Client: The target is a DUF4176 domain-containing protein from Eubacteriales.

Target sequence: MKSLIPAGSIVLLKNAVKRLMVIGVLQQKHSETANGIPAVYDYIGVPYPEGYIGADSAFLFNHEDIKDIVFTGFEDEEREGFLEILSTVYDSARETAEKEADETKEADETK

Starting binder: SSEMERKARKRAKELTEELLKKYKEIAEKYPEAQWIYDLLLKLLERIKEYSKKYGFSGETILAILKIIKTILDVAAAEVIARVEAQ

Consultant: Every structure here is computed, and each verdict on binding comes from assessing that predicted interface rather than from measurement.

Client: What does A81->G do to the binder?

Consultant: It is predicted to be deleterious. A81, in binder helix 3, grazes target I37, and glycine has no lasting contact. Losing the methyl group may also loosen the helix. The starting design remains the running best.

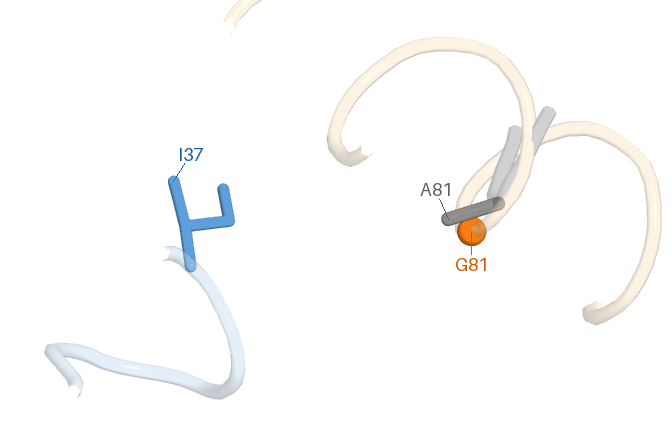
A81->G near target I37, with the old side chain gray, the new one orange and target residues blue. Each close-up shows one of several predicted models, with close polar atoms joined by dashes; the text counts only contacts that most of the models share.

Client: And E32->G, in helix 2?

Consultant: The prediction is neutral, so it is not kept. Binder E32 has no stable partner on the target, and glycine only brushes target E100, leaving little to gain or lose.

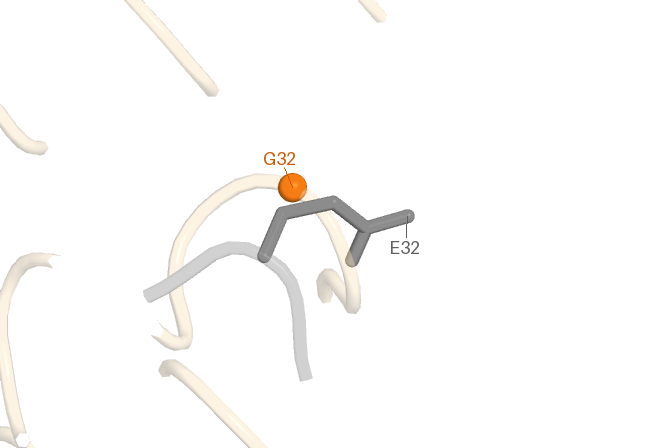
E32->G, with no target residue near enough to draw.

Client: How does L72->I fare in helix 3?

Consultant: This candidate is predicted to be deleterious and is dropped. Leucine's light touch on target V89 disappears, as does the packing of binder I71 on target Y90 and binder R82 on target A101. Isoleucine branches close to the backbone, which may disturb the helix.

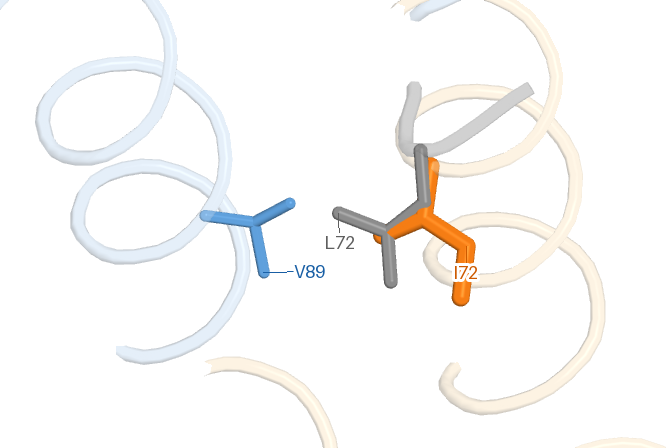
L72->I beside target V89.

Client: What about L72->M?

Consultant: That one is predicted to be neutral, and L72 stays. Methionine, unbranched and flexible, keeps the faint contact with target V89. Binder W35, I68 and R82 lose their packing on target E100, V89 and A101, respectively, so lost contacts alone do not explain why isoleucine does worse.

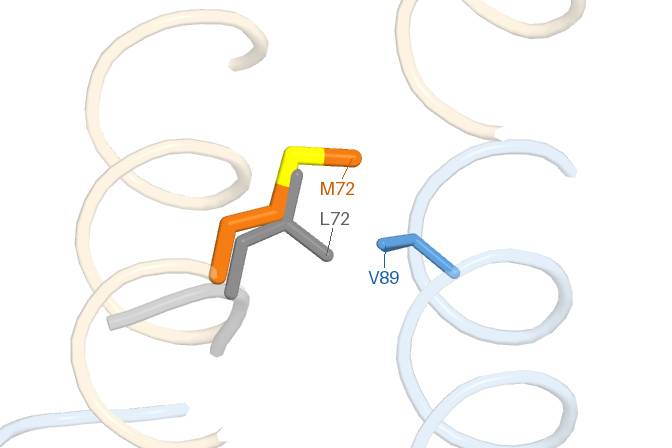
L72->M beside target V89.

Client: What happens with R46->M, in helix 2?

Consultant: The mutation is predicted to be beneficial, giving a new running best. Arginine hydrogen-bonds to target T88, whereas methionine packs against both T88 and I85. Covering this largely nonpolar patch of target helix seems to be worth more than the hydrogen bond.

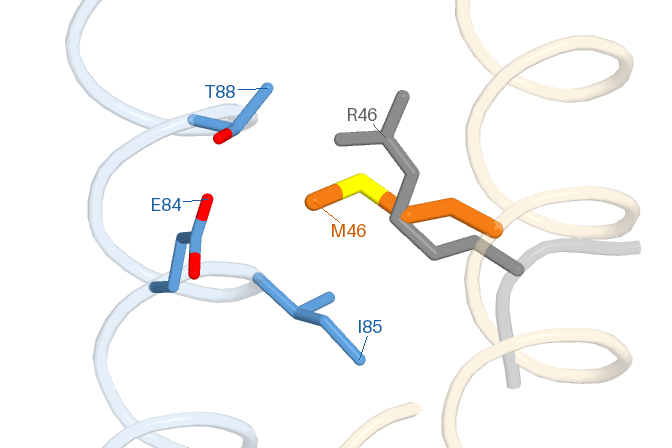
R46->M with target E84, I85 and T88.

Client: And Y50->I, a turn further along?

Consultant: It comes out neutral in the prediction and is not adopted. Isoleucine lies against target G81, E84 and I85 just as tyrosine does, but cannot hydrogen-bond to E84. The packing appears to matter more than the hydroxyl.

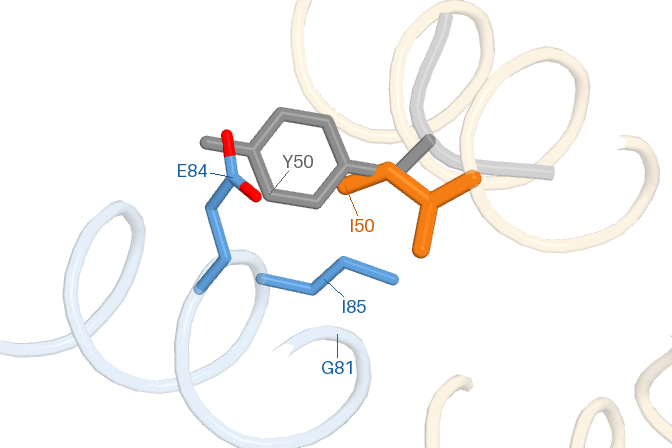
Y50->I with target G81, E84 and I85.

Client: What does M46->V do?

Consultant: Valine is predicted to be deleterious, so M46 stays. It reaches target I85 but no longer T88, probably because it is too short. Binder Y50 also loses its packing on target G81 and its hydrogen bond to E84, while binder Y54 bonds to E84 and leaves E78.

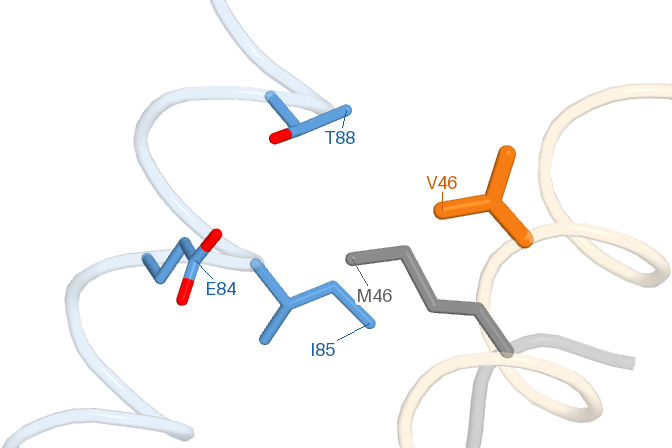
M46->V with target E84, I85 and T88.

Client: How about Y54->R, at the end of helix 2?

Consultant: A deleterious effect is predicted, and the candidate is set aside. Tyrosine rests on target E77, E78 and G81. Arginine gives up E78 but forms salt bridges with target E80 and E84, while binder S57 and T60 hydrogen-bond to E78. These contacts do not explain the decline, though exposed salt bridges often add little because water competes for the charges.

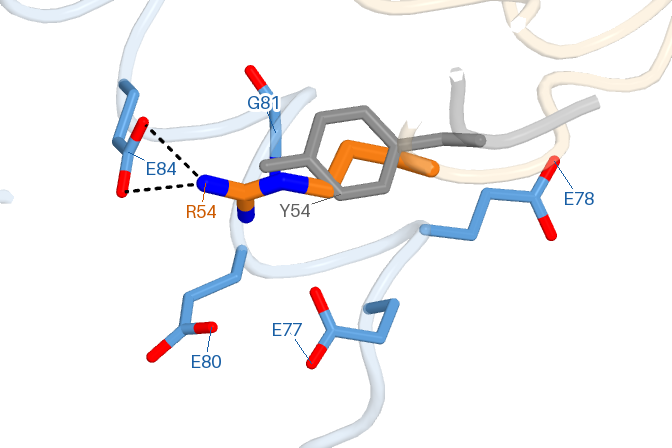
Y54->R with target E77, E78, E80, G81 and E84.

Client: And M46->N?

Consultant: It is predicted to be deleterious, leaving methionine in place. Asparagine only skims target I85 and T88, and a short polar group is probably poor cover for them. As with valine, binder Y54 leaves target E78 and takes over the bond to E84 from binder Y50. Binder A77 gains packing on target I37, apparently without compensating.

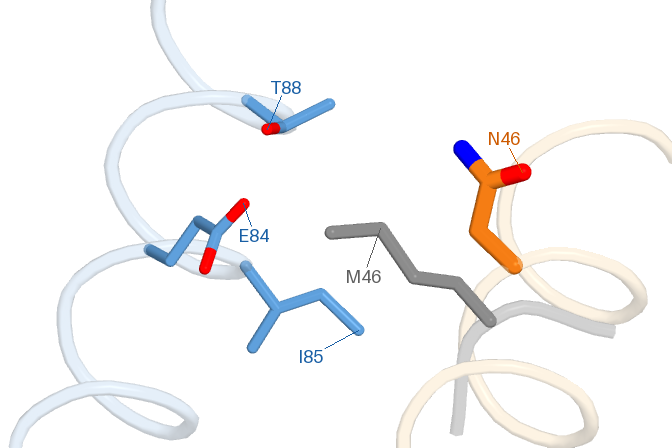
M46->N with target E84, I85 and T88.

Client: What about L39->I in helix 2 together with R82->K in helix 3?

Consultant: The pair is predicted to be deleterious, and neither is kept. Position 39 packs on target S92 either way. Lysine exchanges arginine's faint contacts with target A97 and A101 for packing and a salt bridge with E100. The contacts offer no clear cause, and neither mutation can be blamed alone.

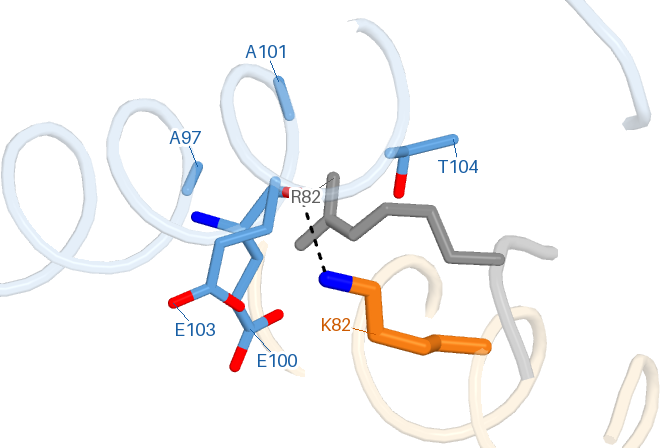
R82->K with target A97, E100, A101, E103 and T104.

Client: And L43->G with M46->L, both in helix 2?

Consultant: Together they are predicted to be beneficial, and both enter the running best. Leucine at 46 preserves the packing on target I85 and T88. Binder L43 lies on target T88 and V89, whereas glycine merely grazes V89. Elsewhere, binder I47 leaves target I85, binder T70 packs on target V40, and binder E78 forms a salt bridge with target R94. Removing bulk may let the helices settle differently, but the credit belongs to the pair.

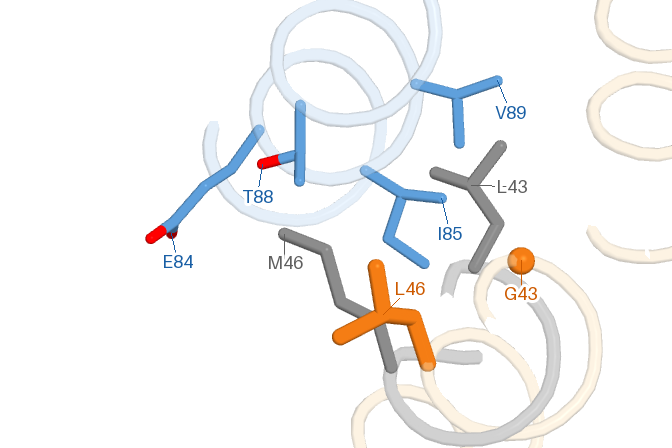
L43->G and M46->L with target E84, I85, T88 and V89.

Client: What does K42->L do in the same helix?

Consultant: No real change is predicted, and K42 stays. Lysine only brushes target T88, and leucine finds no lasting partner, so the added hydrophobicity seems to go unused.

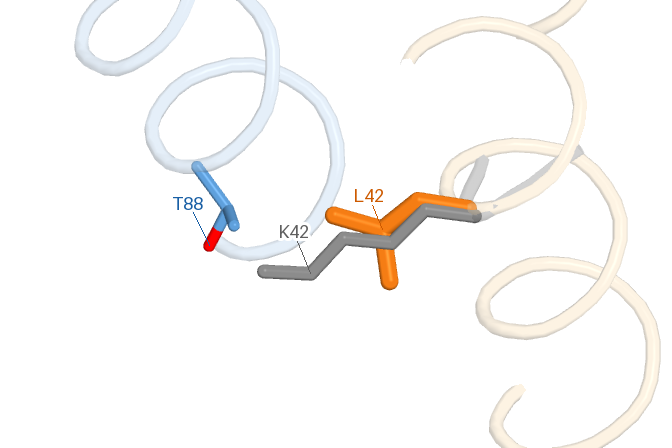
K42->L near target T88.

Client: And L20->A, in helix 1?

Consultant: The candidate is predicted to be neutral and is not carried forward. Neither side chain makes steady contact with the target, which fits the lack of effect.

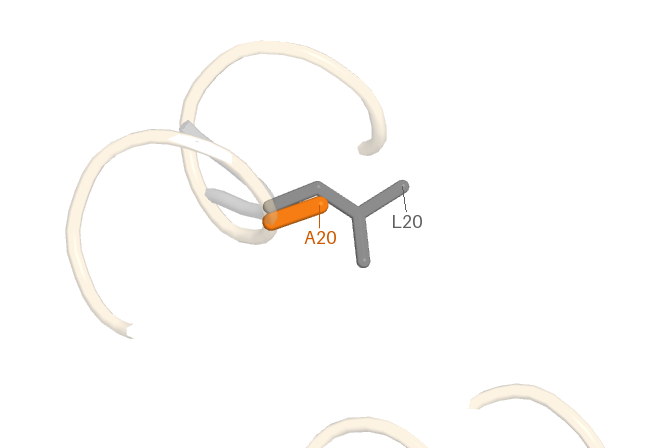
L20->A, with no target residue within drawing range.

Client: How does L72->E fare?

Consultant: Glutamate is predicted to be neutral, so leucine remains. The light touch on target V89 goes, along with the packing of binder L39 on target S92. With methionine and glutamate both tolerated, isoleucine's trouble is plausibly its branching rather than the loss of V89.

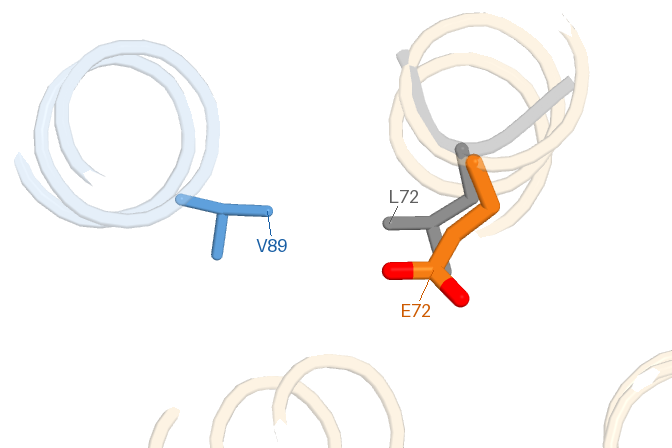
L72->E near target V89.

Client: What about W35->L, in helix 2?

Consultant: This mutation is predicted to be neutral and is not kept. Tryptophan spans target A93, T96 and E100 and hydrogen-bonds to E100. Leucine holds only T96, while binder I67 gains packing on target F82. The large ring appears dispensable despite its reach.

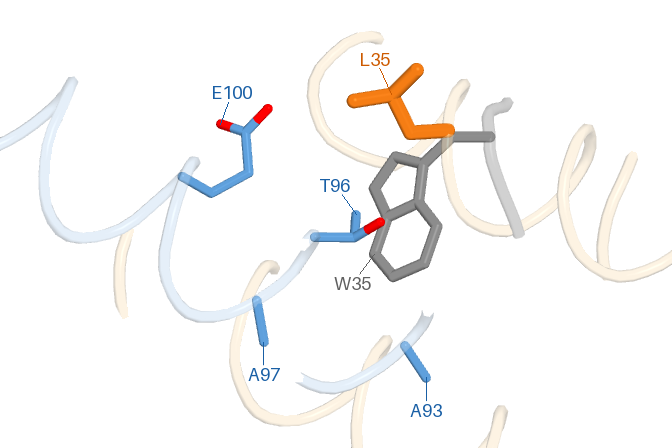
W35->L with target A93, T96, A97 and E100.

Client: And I67->F, in helix 3?

Consultant: The predicted effect is deleterious, so I67 stays. Isoleucine sits against target L26 and L86, and phenylalanine adds V25 and F82. The ring may crowd this hydrophobic pocket, although the contacts themselves do not show that.

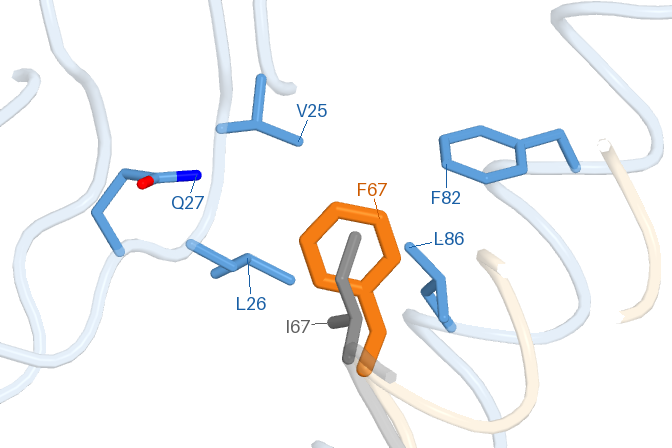
I67->F with target V25, L26, Q27, F82 and L86.

Client: What does A75->L do, further along that helix?

Consultant: It is predicted to be strongly deleterious and is discarded. Alanine just touches target R94, while leucine presses on A93. Binder I71 loses target V89, binder L39 loses target S92, and binder W35 loses its hydrogen bond to target E100. Binder I67 and V74 gain packing on target F82 and V40, respectively, but the larger side chain probably wedges the binder away from the target helix.

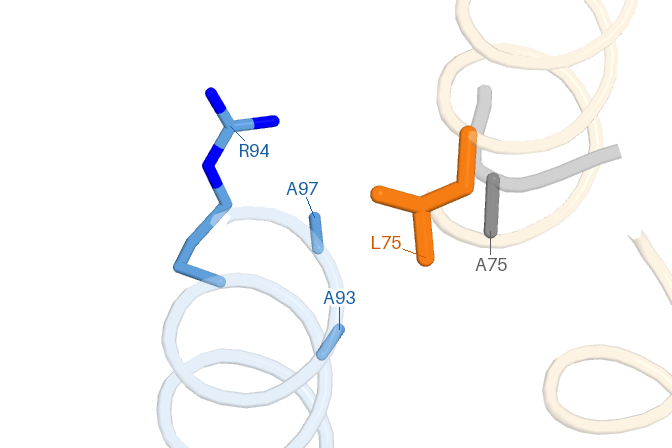
A75->L with target A93, R94 and A97.

Client: How about Y54->A?

Consultant: Alanine is predicted to be neutral, and the running best keeps tyrosine. Contact with target E77 survives while G81 is lost. Binder S57 and T60 hydrogen-bond to target E78, binder I47 regains target I85, and binder T70 leaves target V40. Since the ring can go, arginine's poorer result probably reflects something arginine introduces.

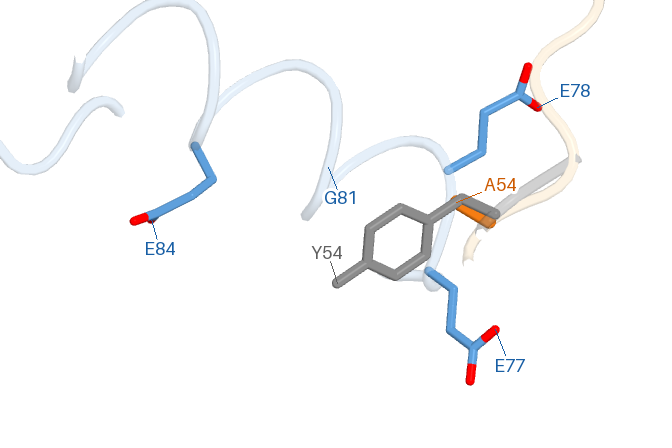
Y54->A with target E77, E78, G81 and E84.

Client: And I64->V, in helix 3?

Consultant: This is predicted to be beneficial and becomes the running best. Isoleucine packs on target F82 and I85, and valine on F82 alone. Being a carbon smaller may ease a tight fit, though the contacts alone do not account for the gain.

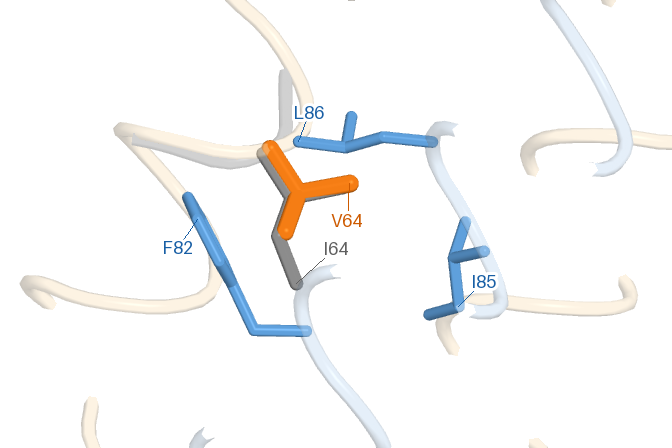
I64->V with target F82, I85 and L86.

Client: Which design is best overall?

Consultant: That last candidate, which differs from the start by L43->G, R46->L and I64->V. It is predicted to bind far better than the starting design, and its interface is modelled with confidence.

Its sequence is: SSEMERKARKRAKELTEELLKKYKEIAEKYPEAQWIYDLLLKGLELIKEYSKKYGFSGETILAVLKIIKTILDVAAAEVIARVEAQ

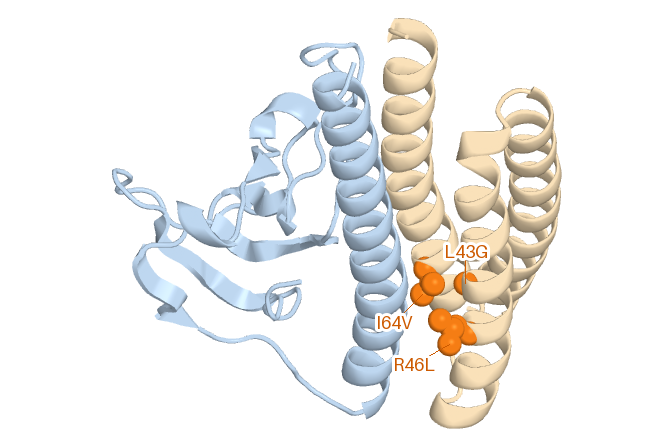
The final complex, with the target pale blue, the binder pale orange and side chains that differ from the start as orange spheres.

Client: So what does this target want from a binder?

Consultant: The predictions favor well-fitted, mostly nonpolar packing along the target helix from E77 to T104. From binder helix 2 and the following loop, L46 covers target T88, Y50 and F56 cover target G81 and I85, and W35 and L39 lie around target A93. Position 46 does best with a fairly long hydrophobic side chain, methionine or, alongside G43, leucine, rather than arginine, valine or asparagine. Positions 35 and 50 each tolerate an aliphatic replacement, and 54 tolerates alanine.

In binder helix 3, the predictions favor modest aliphatic side chains: V64 on target F82, I67 on target L26 and L86, and I68 and I71 on target V89. Binder T70, V74 and A77 meet the target loop at V40, P38 and I37, while binder E78 pairs with target R94 and binder R82 hydrogen-bonds to target T104.

Above all, the predictions argue against the bulk of leucine at binder position 75, where alanine fits. They also disfavor phenylalanine at 67, isoleucine at 72, glycine at 81 and arginine at 54. Here, a close fit appears to matter more than extra contacts or added salt bridges.